# Charge and packing at a nanobody interface with a DUF4031 protein

This site on a bacterial DUF4031 domain-containing protein posed a problem of mixed chemistry. Acidic and basic side chains lay among methionines and aromatic rings, spread across helices, strands and loops. A binder had to cover the nonpolar surface while offering a partner to any charge it cut off from water. No experiments were involved: every structure and binding outcome here was computed.

Target sequence: MAVYVDRARHPFRGMMMCHMLADSLDELHAMALAIGMKREWFQPISTPHYDLDVELRAMAVERGAIEIDRKRTVQIIREWRKMKLRSADIPVRMI

Starting nanobody (VHH): QVQLVESGGGLVQAGGSLRLSCAASGYTGEIGRSGWYRQAPGKERELVAGIITTNGLKYYADSVKGRFTISRDNAKNTVYLQMNSLKPEDTAVYYCAAFLDDDRYERYWGQGTQVTVSS

In silico complex, binder last:
Amino acid sequence: MAVYVDRARHPFRGMMMCHMLADSLDELHAMALAIGMKREWFQPISTPHYDLDVELRAMAVERGAIEIDRKRTVQIIREWRKMKLRSADIPVRMI
Amino acid sequence: QVQLVESGGGLVQAGGSLRLSCAASGYTGEIGRSGWYRQAPGKERELVAGIITTNGLKYYADSVKGRFTISRDNAKNTVYLQMNSLKPEDTAVYYCAAFLDDDRYERYWGQGTQVTVSS
């Protein structure tokens, strides 16, 4: 179980933003709190994540977040989508 | 309006030390995090060190690890950068930056203080 930071560089209000992802919501929120983020900054739609500027990214890495490339990022997104689809597609048990 | 005022820059010989200060005022609420950046002529501004106010978590760029120390005096709303074993490569304008605790999108900057390290 781990927390990840990607290498995205999305410009926003004069900052460059990346994504913080994790294997579970508990790990994601625990890291966010540890680096001084507020829970209301959580982005729950699509793949659960927080957006980090360069300072928050550096803080997360210092606390053990794993820097990931685009390939690994896509894999994590796909795993979250599989969990969502499995929840939505749970078969009706045959009577 | 948040105001950040740096001080403590100057001219120093290589191997010397300087202590930068950044005093924050003109706001309500709390500073959530502070950082020091530097910009050498012809280069991009870079993050040097940072501190999270609530838990004291710190970050240092690899180029300054072991030589620079960031710290904060909560009673004075002042953040410091102790710079030891200075090298000519550390020559730059140093800028203090901060975010208020409840505002993730607006980073405030000081006007900068010059640090010049002679060989």
């Amino acid at each position: 179980m781990a927390v990840y930071v990607d290498r995205a560089r999305h410009p926003f209000r004069g900052m460059m933003m990346c994504h913080m992802l994790a294997d579970s919501l508990d790990e994601l929120h625990a890291m966010a709190l540890a680096i001084g983020m507020k829970r209301e900054w959580f982005q729950p739609i699509s793949t659960p994540h927080y957006d980090l500027d360069v300072e928050l990214r550096a803080m997360a890495v210092e606390r053990g977040a794993i820097e990931i490339d685009r390939k690994r990022t896509v894999q994590i997104i796909r795993e979250w989508r599989k969990m969502k689809l499995r929840s939505a597609d749970i078969p009706v048990r045959m009577i | 309006q948040v105001q950040l005022v740096e001080s403590g820059g100057g001219l120093v010989q290589a191997g010397g030390s300087l202590r930068l200060s950044c005093a924050a005022s003109g706001y309500t609420g709390e500073i959530g995090r502070s950082g020091w950046y530097r910009q050498a002529p012809g280069k991009e501004r870079e993050l040097v060190a940072g501190i999270i106010t609530t838990n004291g978590l710190k970050y240092y760029a690899d180029s300054v690890k072991g030589r620079f120390t960031i710290s904060r005096d909560n009673a004075k709303n002042t953040v410091y950068l102790q710079m030891n074993s200075l090298k000519p490569e550390d020559t730059a304008v140093y800028y203090c930056a901060a975010f208020l605790d409840d505002d993730r999108y607006e980073r405030y900057w000081g006007q900068g203080t010059q640090v010049t390290v002679s060989s």

Numbering runs sequentially along each chain and follows no antibody scheme.

In the starting model, the binder's R33 in CDR1 formed salt bridges with target D53 and E55 and lay against target L56. Framework residues Y37 and L47 also met target E55. CDR2 covered helical surface around target I35 and M59, while CDR3 reached target F12, M15, K38 and W41. This design served as the first lead, and each mutant was built from and compared with the current lead.

## CDR1 at the acidic patch, and the neighbouring loops

The first mutant was R33H + Y105F, and the predicted verdict was a severely impaired binder. It could not be placed reliably on the target, so its contacts were unknown. Histidine is shorter than arginine and mostly uncharged, making it an unlikely substitute opposite target D53 and E55. The CDR3 mutation also removed a hydroxyl from the ring lying on target F12 and M15, and the two effects could not be separated. Neither mutation was kept.

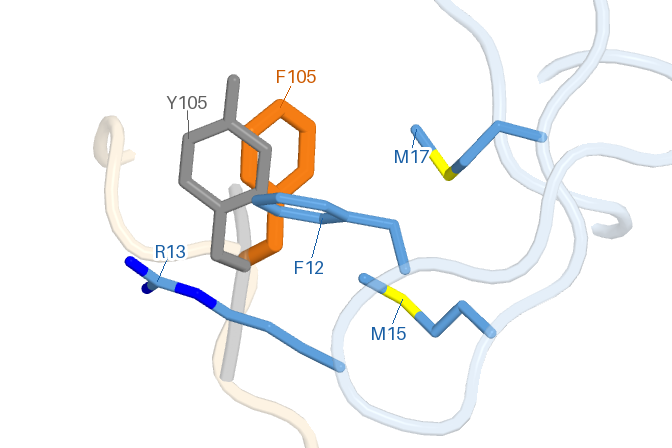
Y105F is overlaid on the earlier design's pose near target F12, R13, M15 and M17, with the old side chain gray, the new one orange and target residues blue. Dashes in these pictures mark polar contacts in a single prediction; a bond that most other predictions lack is treated as absent in the text.

In the model, R33H + L57F rendered the binder far less sticky toward the target. Again no trustworthy complex emerged. The binder's L57 in CDR2 had rested on target M59 and R63, where a bulkier ring might have fitted poorly, but the shared loss of arginine opposite the acidic pair was the simpler inference. The mutant was dropped.

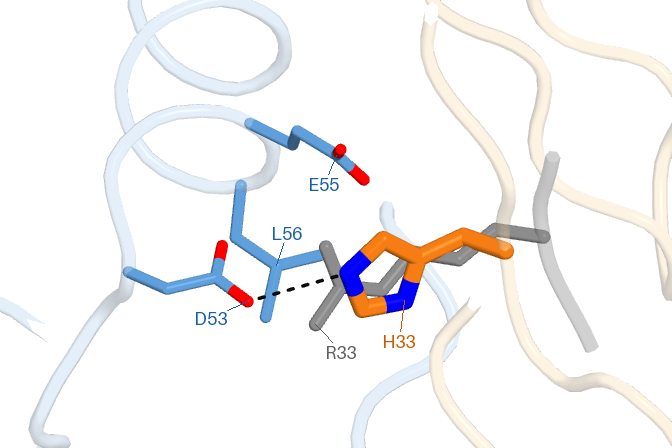
R33H is shown with target D53, E55 and L56.

Once I51V + K58N was introduced, predicted binding became neither tighter nor weaker. Both CDR2 positions were peripheral. Valine grazed target M59 as isoleucine had, while asparagine kept the lysine's faint contact with target E62 and lost that with M59. Elsewhere, the binder's R107 gained a hydrogen bond to the backbone of target G14. Trimming side chains so lightly engaged apparently cost little, but the current lead stayed in place.

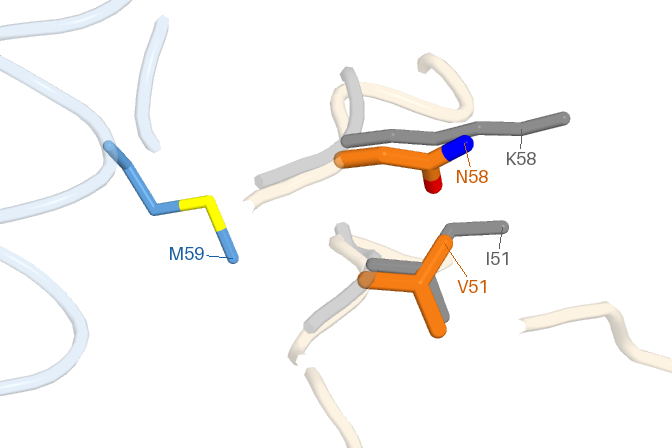
K58N and I51V are shown near target M59.

Had R33H + G50M + D101W been adopted, the target was expected to be held far more weakly. Besides replacing the arginine, this mutant removed the CDR3 aspartate that paired with target K38, and put a long side chain where a CDR2 glycine had skimmed target M59. Lost charge pairing and added bulk were both plausible causes, though no dependable binding geometry was available to distinguish them.

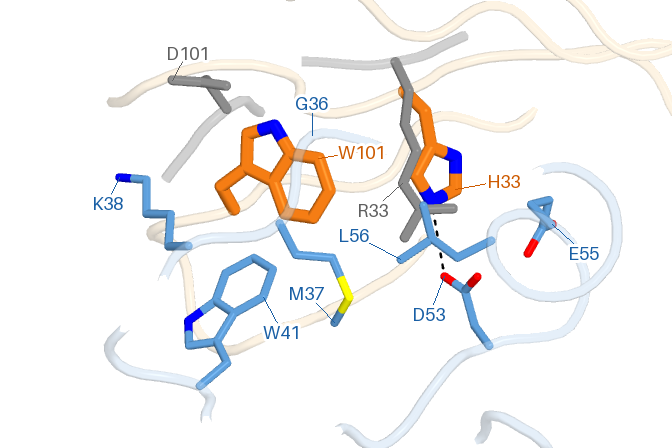
R33H and D101W are shown with target residues including K38, W41, D53 and E55.

The bottom line on R33Q + K58R + Y105F was much poorer predicted binding, and it was discarded. The model found no convincing placement. Two mutations were conservative, keeping a positive charge near target E62 and a ring at the position facing target F12 and M15. Glutamine can donate hydrogen bonds but cannot form salt bridges, so the result was consistent with the acidic patch needing a full positive charge.

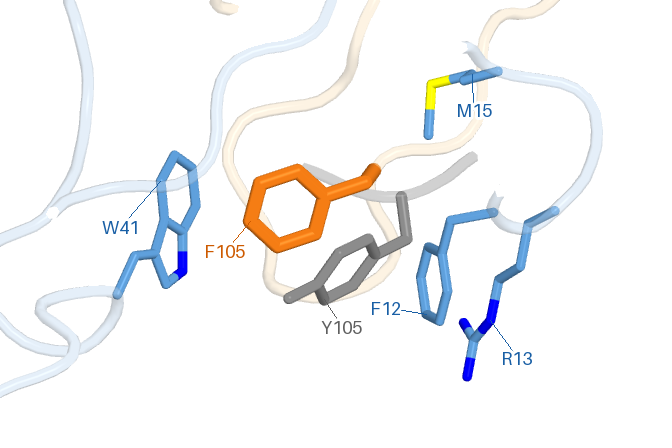
Y105F is overlaid on the earlier design's pose beside target F12, R13, M15 and W41.

## CDR3 along the strands and target W41

For R33V + F99N + R104H, the computed verdict was a greatly impaired binder, with no settled orientation on the target. Valine offered the acidic patch neither reach nor charge. Asparagine replaced the CDR3 ring that had covered target M15, and histidine replaced an arginine that had lain against target W41 and D51 and hydrogen-bonded to the latter's backbone. With so much disturbed, no single mutation could be blamed, and none was retained.

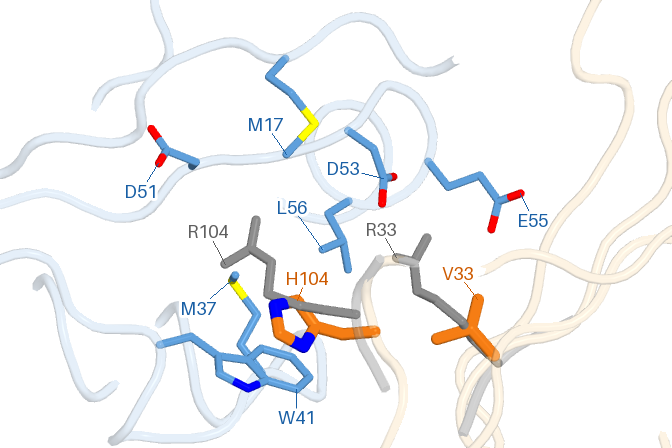
R104H and R33V are overlaid on the earlier design's pose among target residues including W41, D51, D53 and E55.

K58L + R107Y left the modelled binder much less sticky, although its R33 was intact. The binder's K58 had only brushed target M59 and E62, and its R107 had been just as lightly engaged with target G14, M15, V54 and E55. Those contacts did not explain so large a loss, and the mutant yielded no reliable complex. Removing positive charges near target glutamates may have mattered. The current lead was unchanged.

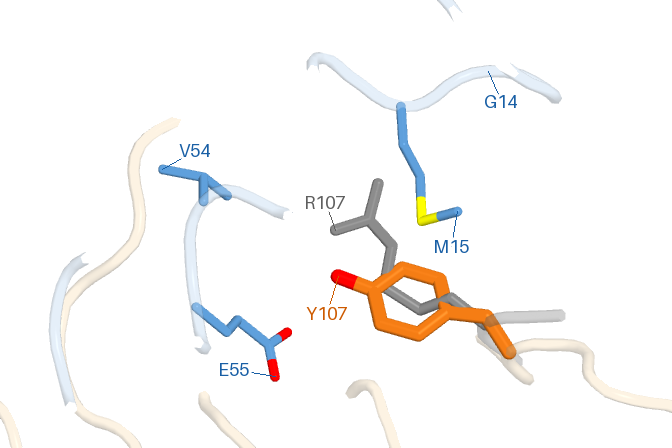
R107Y is overlaid on the earlier design's pose near target G14, M15, V54 and E55.

With E30S + Y105F in place, the binder was predicted to hold about as tightly as before. Neither glutamate nor serine at CDR1 position 30 made a persistent contact. Phenylalanine sat on target F12 and M15 as tyrosine had, suggesting that the hydroxyl was dispensable, and the binder's R107 gained a hydrogen bond to the backbone of target G14. The pair was not carried forward, but it made Y105F a less likely cause of the earlier losses.

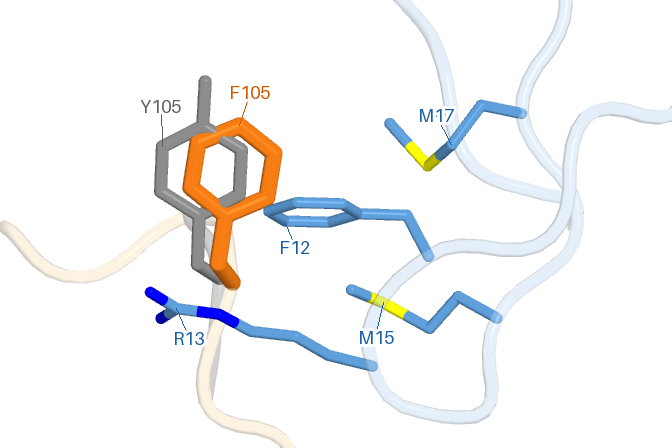
Y105F is shown against target F12, R13, M15 and M17.

Adopting G50W + R104E would have loosened the predicted hold on the target. The new tryptophan lay against target E55, whereas glycine had merely approached target M59. Glutamate stayed on target W41 and formed a salt bridge with target K38, but gave up the arginine's contacts with target D51. Meanwhile, target E55 exchanged its salt bridge with binder R33 for one with binder R107, and binder I52 left target I35. The new contacts seemed not to repay those displaced, and the mutant was set aside.

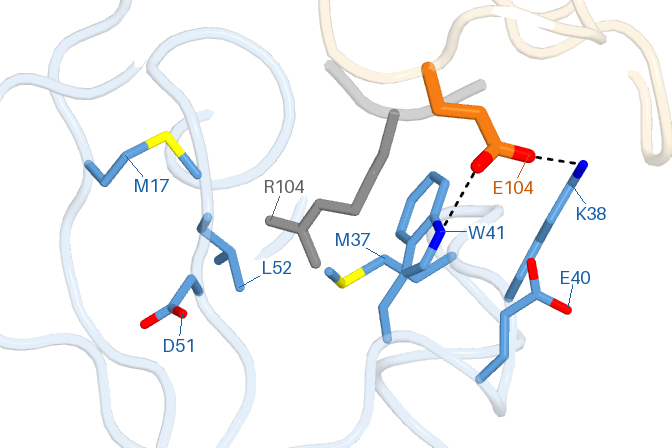
R104E is shown with target residues including K38, E40, W41 and D51.

F99W + D103W came down to far poorer computed binding and went no further. The binder's F99 had fitted against target M15, while its D103 had only grazed target W41. The mutant had no credible bound arrangement. Two large indole rings might have crowded the interface or reshaped CDR3, but that remained conjecture.

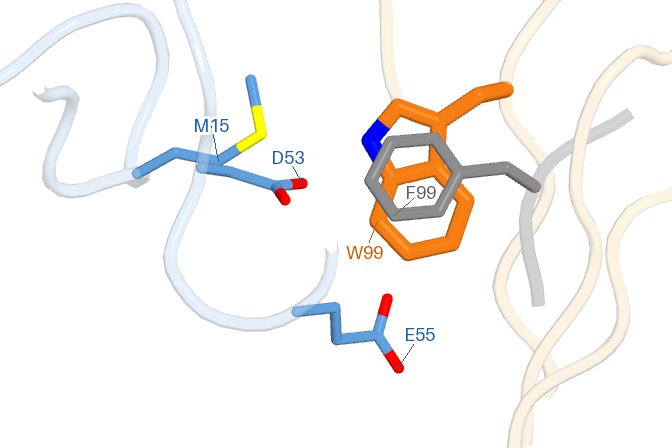
F99W is shown near target M15, D53 and E55.

## CDR2 and CDR3 around the helices

The predicted verdict on N55I + F99Y + R107Y was an impaired binder. In CDR2, isoleucine traded the asparagine's hydrogen bond to the backbone of target A34 for packing against target I35. The binder's Y99 hydrogen-bonded to target D53 instead of covering M15, while its Y107 lay on target M15 and E55 and hydrogen-bonded to the latter. Binder W109 also gained a hydrogen bond to the backbone of target G14.

Against these gains, binder L57 lost target R63, binder D101 lost its salt bridge with target K38, and binder Y105 lost target F12. The added hydrogen bonds appeared to come at the expense of the wider fit, and the mutations were not kept.

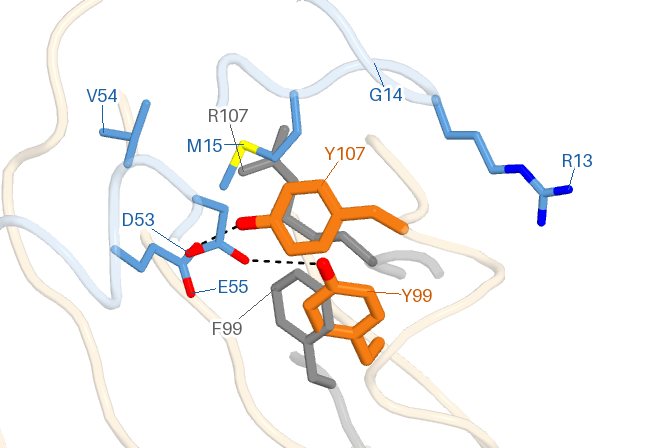
R107Y and F99Y are shown with target residues including G14, M15, D53 and E55.

I52T + L57F + R104S made the binder far less sticky in the prediction. Threonine preserved the contacts with target I35 and M59, and phenylalanine added target E62 to the leucine's M59 and R63, although binder Y59 came off target M59. Serine retained none of the arginine's hold on target W41 and D51. Both that vacancy and a polar threonine on a nonpolar patch could have contributed. The starting design remained the current lead.

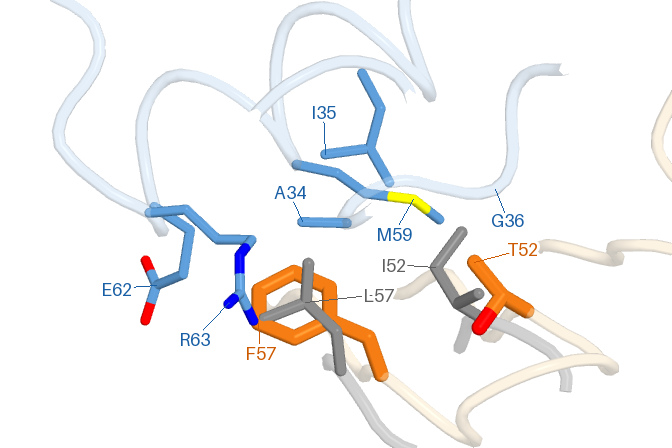
L57F and I52T are shown with target residues including I35, M59, E62 and R63.

## The surface around target K38 and W41

Once G32L + Y105F was introduced, the nanobody became a tighter predicted binder. Glycine at CDR1 position 32 had made no lasting contact, whereas leucine reached target W41. The ring at binder position 105 moved from target F12 and M15 onto the same tryptophan, as binder F99 also came into contact with it. Binder R104 left target W41 and the D51 backbone and made a backbone hydrogen bond with target R13, while binder R33 added packing against target E55.

Gathering nonpolar side chains around the indole was a plausible source of the gain. The neutral result for E30S + Y105F hinted at a role for leucine, but G32L was never tested alone. Both mutations entered the current lead.

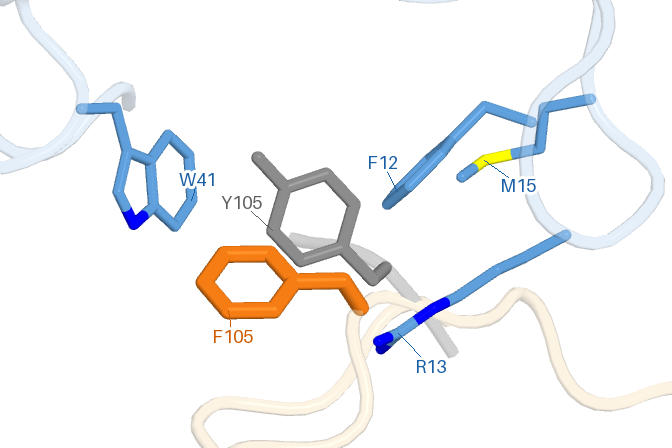
Y105F is shown with target F12, R13, M15 and W41.

With L57A + K58T + D101Y adopted, the target was expected to be held more tightly still. Alanine gave up the leucine's packing on target I35, M59 and R63 for glancing contacts, and threonine just reached target M59 where lysine had made no stable contact. Tyrosine exchanged the aspartate's salt bridge with target K38 for packing across target K38, E40 and W41, plus a hydrogen bond to E40.

Target K38 found a new partner in binder E30. Binder Y59 shifted from target A58 to pack and hydrogen-bond with target E55, while binder R33 lost its packing on that glutamate and binder F99 left target W41. Broader coverage with the lysine still paired may have explained the gain, though no mutation was isolated. All three were carried forward.

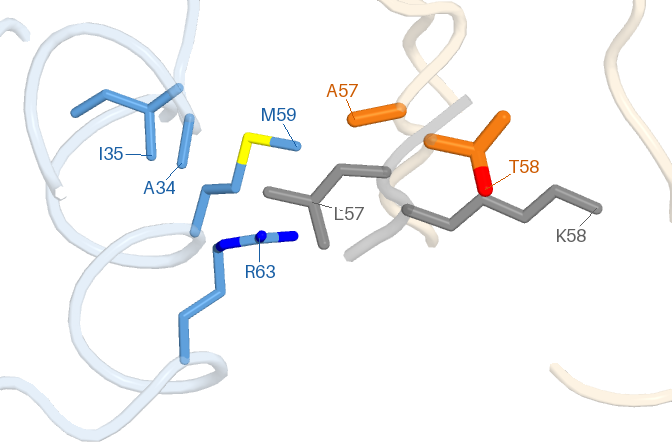
L57A and K58T are shown with target A34, I35, M59 and R63.

## Charged contacts of CDR1 and CDR3

The bottom line on R33H + T54S was far poorer predicted binding, and the current lead stood. No reliable complex was obtained. The binder's T54 in CDR2 had only skirted target G36 and K38, and serine removed just a methyl group. Losing the arginine's salt bridges to target D53 and E55 was the likelier cause, even with the added packing elsewhere.

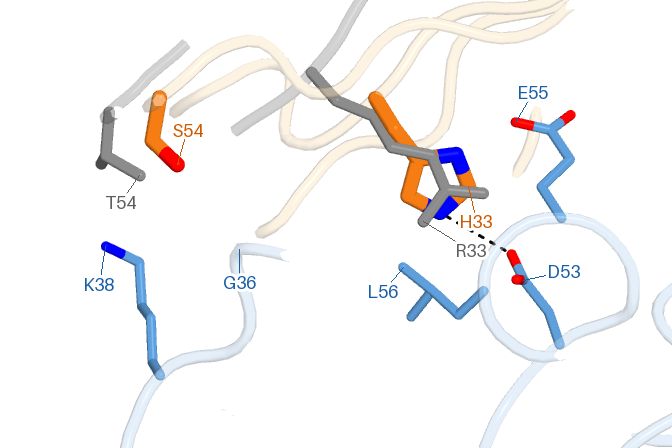
R33H and T54S are shown with target G36, K38, D53, E55 and L56.

For D103E + R104M, the modelled verdict was a severely impaired binder. In the current lead, D103 formed a salt bridge with target R13, and binder R104 had returned to target W41. Glutamate kept the charge yet scarcely reached target R13, suggesting that geometry mattered. Methionine still lay on target W41, but binder Y101 lost that ring and framework K65 lost its salt bridge with target E62. New packing of binder L32 on target K38 apparently did not compensate, and neither mutation was kept.

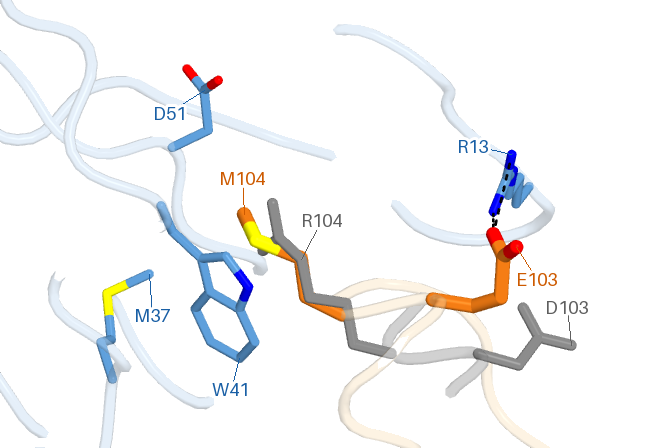
R104M and D103E are shown with target R13, M37, W41 and D51.

## The whole interface

The best design carried G32L + L57A + K58T + D101Y + Y105F and was predicted to bind far better than the start, with a confidently modelled interface.

Final sequence: QVQLVESGGGLVQAGGSLRLSCAASGYTGEILRSGWYRQAPGKERELVAGIITTNGATYYADSVKGRFTISRDNAKNTVYLQMNSLKPEDTAVYYCAAFLYDDRFERYWGQGTQVTVSS

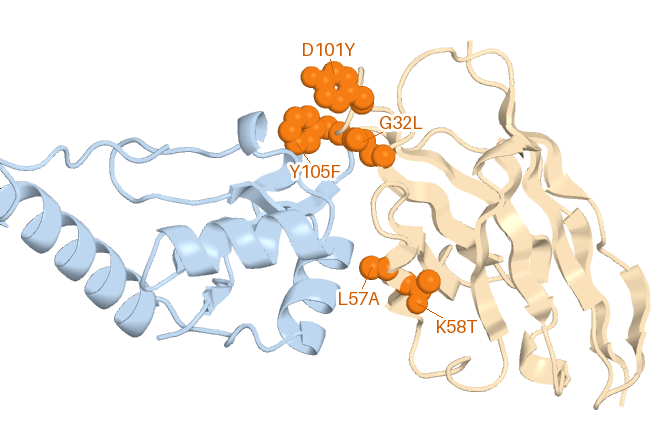
The final complex is shown with the target pale blue, the binder pale orange and side chains that differ from the start as orange spheres.

The predictions most consistently favored arginine at binder position 33, facing target D53 and E55, with binder Y37, L47, Y59 and R107 also surrounding that glutamate. Around target W41 they favored nonpolar and aromatic coverage, supplied by binder L32 and Y101 alongside the long side chain of R104. Binder F99 and F105 provided rings for the target's strands, and binder I52 a nonpolar partner for target I35 and M59. Binder E30, D103 and K65 complemented the charges of target K38, R13 and E62, respectively. Smaller residues were tolerated at binder positions 57 and 58.

The predictions disfavored every mutant that replaced binder R33, R104, F99 or R107, or put bulk at G50, although each such mutation came with others. They also argued against gaining local contacts at the cost of established ones across the interface. The favored binder added packing around the target's tryptophan while keeping the nearby charges paired.